# Side-chain swaps in an antibody Fv against a ThiS family protein

The target was a ThiS family protein from Actinomycetes.

Target sequence: MRENDGDTVGVQVRFFAAAAEAAGTDVATVQVARDLSVAETAAQAGGCGSDLNRVLSISSYLVGGLRESGQKRLADLDDLTDLTIDVLPPFAGG

Starting Fv, with VH and VL each numbered sequentially: VH: QVQLVQSGAEVKKPGASVKVSCKGSGYTFTDYYMHWVRQAPGQRLEWIGEIFPDVGATKYNQKFKGRVTLTVDISASTAYMELSSLRSEDTAVYYCARLRFFEPGTGTLDIWGQGTLVTVSS VL: DVVMTQSPLSLPVTPGEPASISCRSSQSLQSSNSFVTLNWYLQKPGQSPQLLIYGISNRFSGVPDRFSGSGSGTDFTLKISRVEAEDVGVYYCMQRSPSSLTFGQGTKVEIK

All structures and effects described here were computed, not measured by experiment.

## VH K59→I

VH K59, in CDR-H2, formed a salt bridge with target D26, hydrogen-bonded to the backbone of target F15 and lay against target F16. Once isoleucine was introduced, the predicted interaction weakened sharply, and the starting design remained the parent. The variant could not be placed reliably on the target. Isoleucine lacks the ammonium group needed for either polar contact, which probably accounted for the loss.

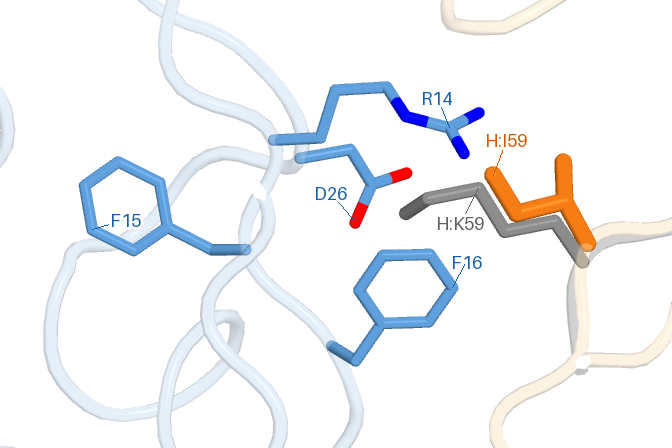
VH K59→I laid onto the parent's pose, with the old side chain gray, the new one orange and target F15, F16 and D26 blue. These views use one predicted model apiece and draw its polar contacts as dashes; some don't hold up in repeat predictions, and the text doesn't count them.

## VH F52→I

VH F52, in CDR-H2, rested on two strand residues of the target, L62 and L88. Relative to the parent, the isoleucine variant was predicted to bind worse, and it was dropped. No dependable pose emerged, but a smaller, branched side chain may have covered the leucines less well than a flat ring.

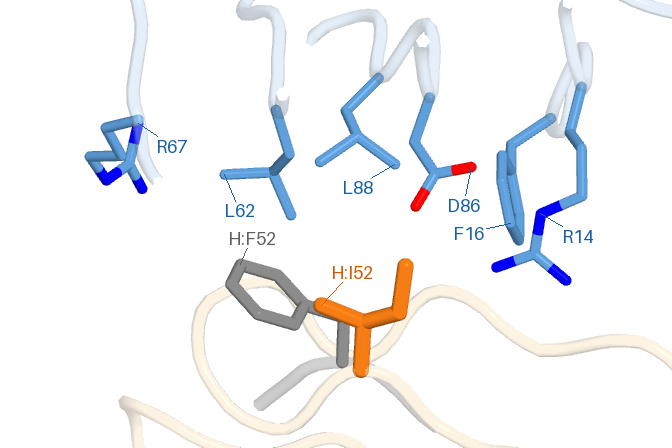
VH F52→I beside target L62 and L88.

## VH P104→V and T106→A

In CDR-H3, VH P104 grazed target G64, D79, T81 and D82, while VH T106 had no consistent partner. Per the model, swapping them for valine and alanine greatly impaired recognition, and neither swap was kept. The binding pose became uncertain. The sparse original contacts did not explain this; the loop may have changed shape, through either swap or both.

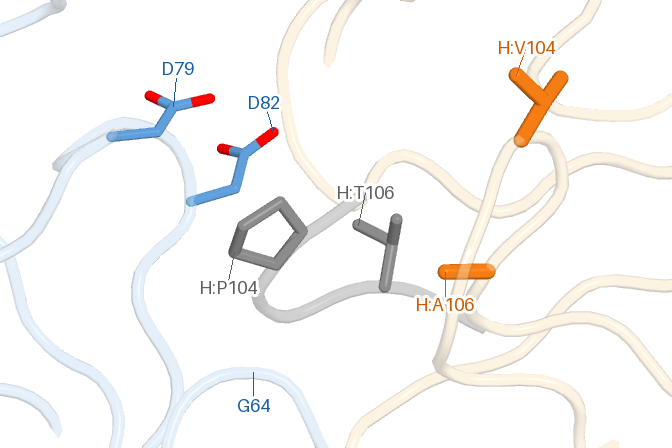
VH P104→V and T106→A laid onto the parent's pose near target G64, D79 and D82.

## VH Y33→E

VH Y33, in CDR-H1, hydrogen-bonded to target R14 and D86 and packed against target F16 and L62. Predicted affinity following the swap to glutamate fell far below the parent's, so tyrosine stayed. The model settled on no clear pose. Glutamate presumably gave up the ring's packing while bringing a negative charge near target D86.

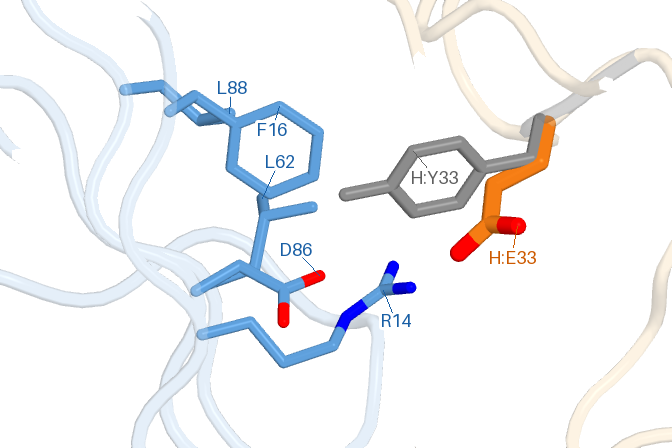
VH Y33→E laid onto the parent's pose among target R14, F16, L62 and D86.

## VL F35→Q

VL F35, in CDR-L1, touched target V11, Q12 and D82. With glutamine in its place, the modelled interaction persisted almost unaltered, and the parent was retained. Of those partners, VL Q35 kept only D82, while nearby VL N33 gained packing against target G10. The ring therefore appeared dispensable.

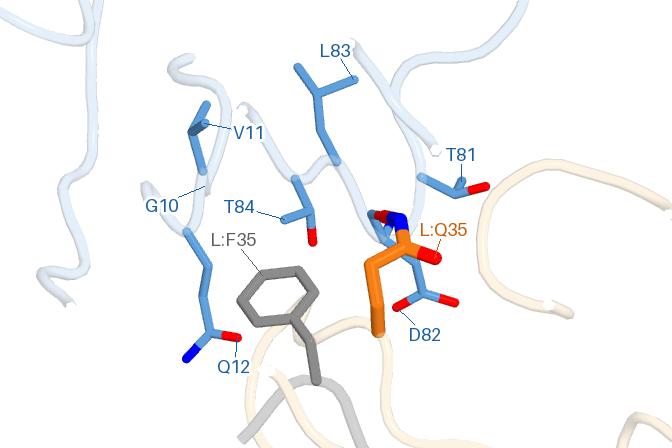
VL F35→Q with target G10, V11, Q12 and D82.

## VL F35→Y

This swap added a hydroxyl to the same ring, beside target V11, Q12 and D82. The variant was expected to bind about as well as the parent, and it was not adopted. VL Y35 still met target Q12 and D82 but exchanged target V11 for G10, apparently an even trade.

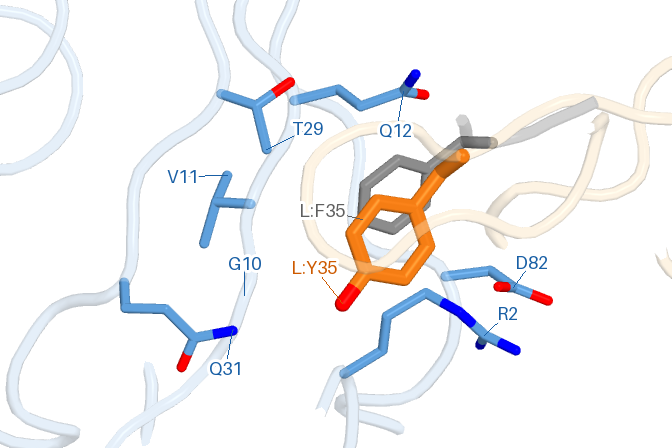
VL F35→Y with target G10, V11, Q12 and D82.

## VH K59→E

Glutamate reversed the charge of VH K59, the partner of target F15, F16 and D26. According to the model, recognition was severely impaired, and lysine was retained. No trustworthy pose was found. Repulsion from target D26 may have contributed, but uncharged isoleucine had also been costly, so loss of the lysine's own contacts was the simpler explanation.

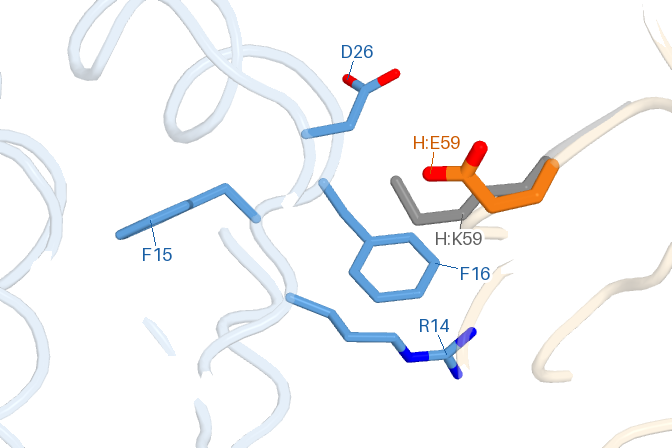
VH K59→E laid onto the parent's pose near target F15, F16 and D26.

## VH F101→Y

VH F101, in CDR-H3, lay over G64 and G65 in a target loop. Following the swap to tyrosine, computed affinity increased, and the variant became the parent. VH Y101 covered the same glycines, so the contacts alone did not explain the gain. Glycines leave the polar backbone exposed, and such a surface may have suited a ring bearing a hydroxyl.

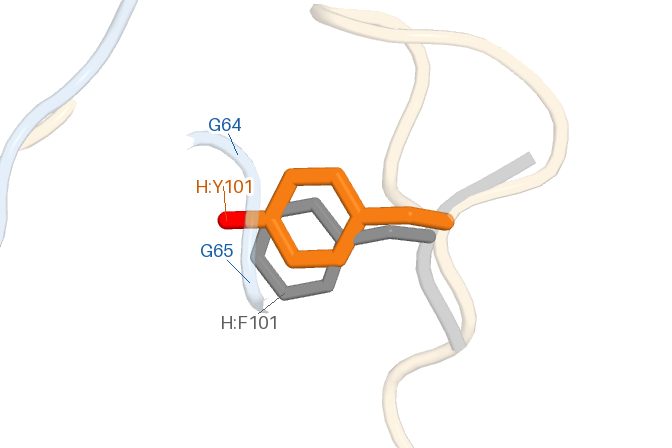
VH F101→Y beside target G64 and G65.

## VL S32→Q

VL S32, in CDR-L1, made no lasting contact with the target. Once glutamine was introduced, the predicted interaction stayed much the same, and the swap was set aside. The longer side chain found no regular partner either, which probably explained the tolerance.

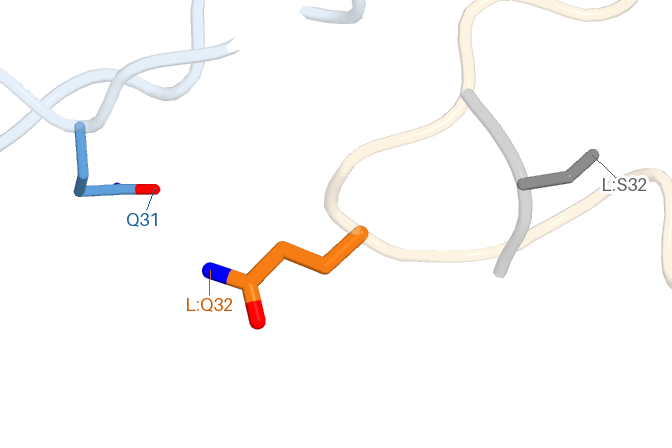
VL S32→Q near target Q31, with the parent laid onto the variant's pose.

## VH D31→Y

VH D31, in CDR-H1, formed a salt bridge with the target loop residue R67. Compared with the parent, the tyrosine variant was predicted to bind far worse, and it was discarded. Its position on the target was unresolved. A bulky, neutral ring was probably a poor substitute for the carboxylate facing that arginine.

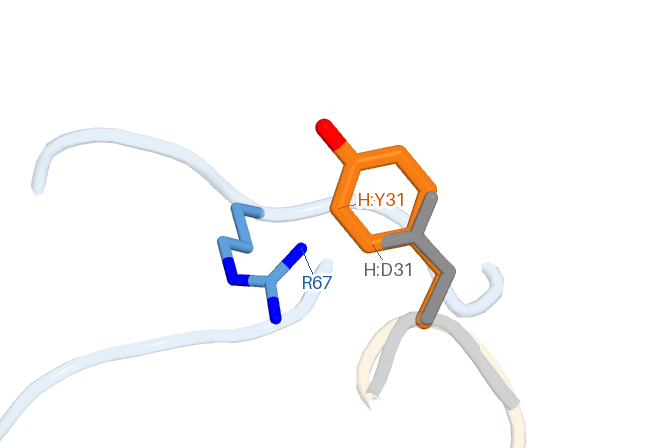
VH D31→Y laid onto the parent's pose beside target R67.

## VH E103→R

VH E103, in CDR-H3, had no stable partner on the target. Per the model, arginine here enhanced recognition, and the swap joined VH Y101 in the parent. VH R103 formed a salt bridge with target D79. Because that target loop also carried D82, a positive charge probably suited the neighborhood better than a negative one.

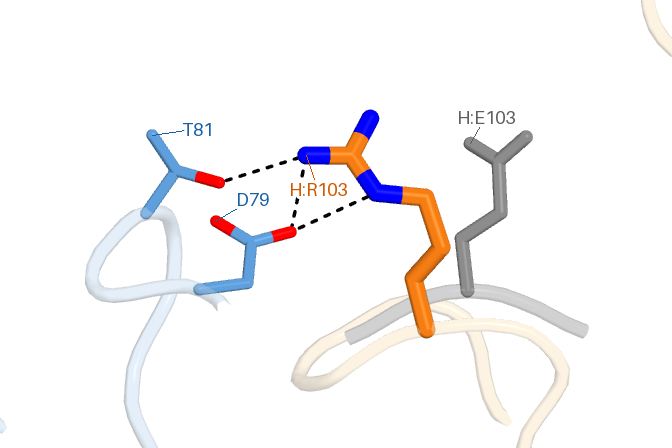
VH E103→R with target D79 and T81.

## VL P98→A and S99→T

In CDR-L3, VL P98 packed against target Q12, R14 and V27 and made a backbone hydrogen bond to that arginine, whereas VL S99 made no persistent contact. With alanine and threonine in their places, predicted affinity rose above the parent's, and both swaps were carried forward.

VL A98 preserved the proline's contacts, and VL T99 added packing against target V27. Threonine's extra methyl group may have helped, as may a freer backbone without proline, but neither swap was tested alone.

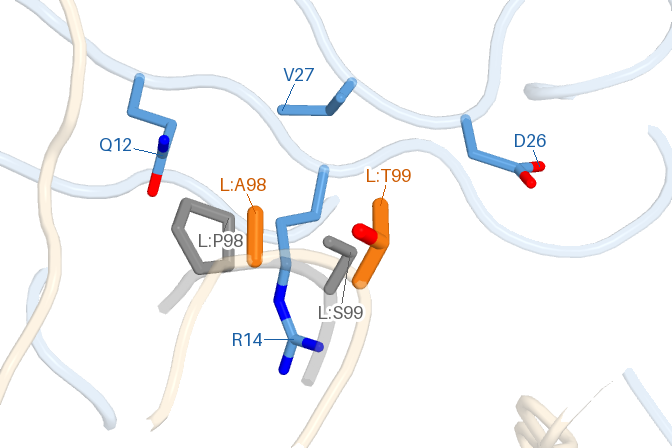
VL P98→A and S99→T with target Q12, R14 and V27.

## VH G56→L

VH G56, in CDR-H2, did not consistently touch the target. After leucine was introduced, the computed interaction remained about as strong, and the parent kept its glycine. VL and VH otherwise matched the parent in sequence, yet the variant gained both packing of VH L56 against target F91 and G94 and a salt bridge from VH R103 to target D82. These contacts brought no evident benefit, perhaps in part because the target's C-terminal tail was too mobile to offer firm support.

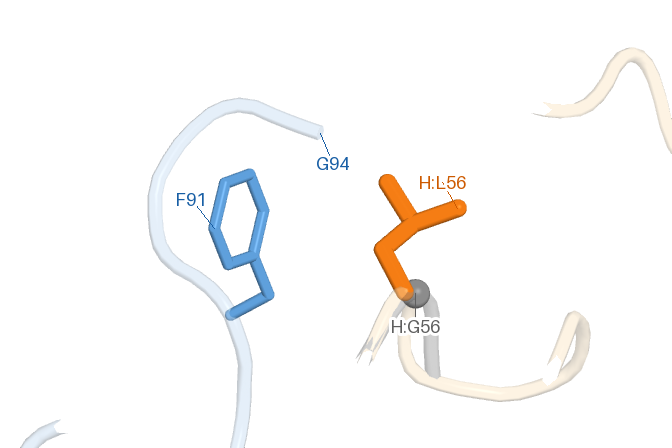
VH G56→L with target F91 and G94.

## VH Y33→N

Asparagine replaced the VH tyrosine that engaged target R14, F16, L62 and D86. Relative to the parent, this variant was expected to bind much worse, and it was rejected. It yielded no reliable pose. Since a neutral amide fared poorly, as glutamate had, the likely cause in both cases was loss of tyrosine's reach and aromatic surface.

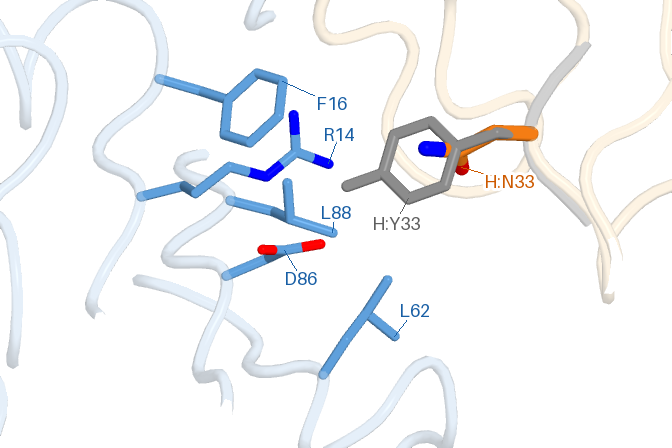
VH Y33→N laid onto the parent's pose among target R14, F16, L62 and D86.

## VH Y101→T

VH Y101, which covered target G64 and G65, was swapped for threonine. In the model, this impaired recognition, so tyrosine remained. VH T101 only brushed the glycines, and VH P104 lost the packing it had made against target D79 in the parent. A hydroxyl without the ring apparently could not span this surface.

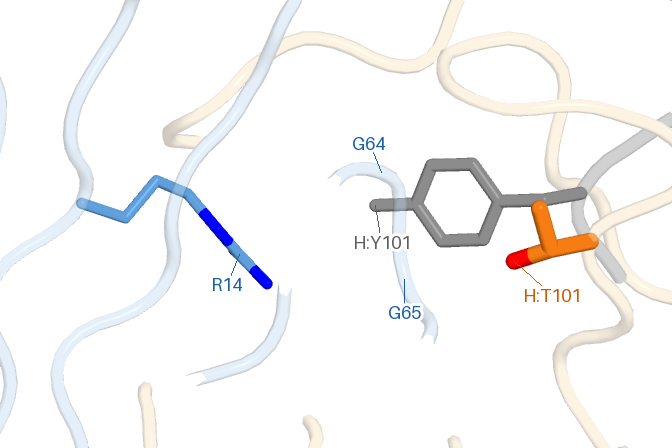
VH Y101→T with target R14, G64 and G65.

## The final design and the target's preferences

The best design combined VH F101→Y and E103→R with VL P98→A and S99→T. It had a confidently modelled interface and was predicted to bind far better than the starting Fv.

Final sequence: VH: QVQLVQSGAEVKKPGASVKVSCKGSGYTFTDYYMHWVRQAPGQRLEWIGEIFPDVGATKYNQKFKGRVTLTVDISASTAYMELSSLRSEDTAVYYCARLRYFRPGTGTLDIWGQGTLVTVSS VL: DVVMTQSPLSLPVTPGEPASISCRSSQSLQSSNSFVTLNWYLQKPGQSPQLLIYGISNRFSGVPDRFSGSGSGTDFTLKISRVEAEDVGVYYCMQRSATSLTFGQGTKVEIK

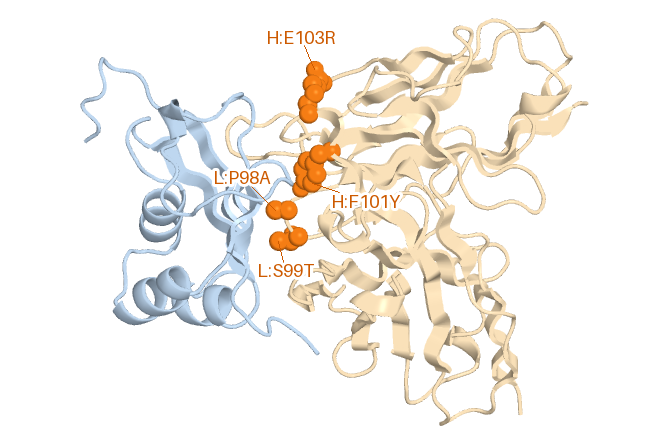
The final complex, with the target pale blue, the Fv pale orange and the side chains that differ from the start as orange spheres.

On the target's strands, the predictions favored aromatic side chains: tyrosine at VH 33, combining packing with hydrogen bonds to target R14 and D86, and phenylalanine at VH 52, over target L62 and L88. Target G64 and G65 also called for a ring at VH 101, where tyrosine ranked above both phenylalanine and threonine.

Around these rings, the predictions favored complementary charges, with lysine at VH 59 facing target D26 and aspartate at VH 31 facing target R67. Arginine was preferred at VH 103, near target D79, although its salt bridge did not recur in the final model. Alanine and threonine at VL 98 and 99 were favored as a pair beside target V27.

The swaps tried at VL 32, VL 35 and VH 56 made little predicted difference. The changes to avoid were removing the rings at VH 33, 52 or 101, giving up the charges at VH 31 or 59, and combining VH P104→V with T106→A.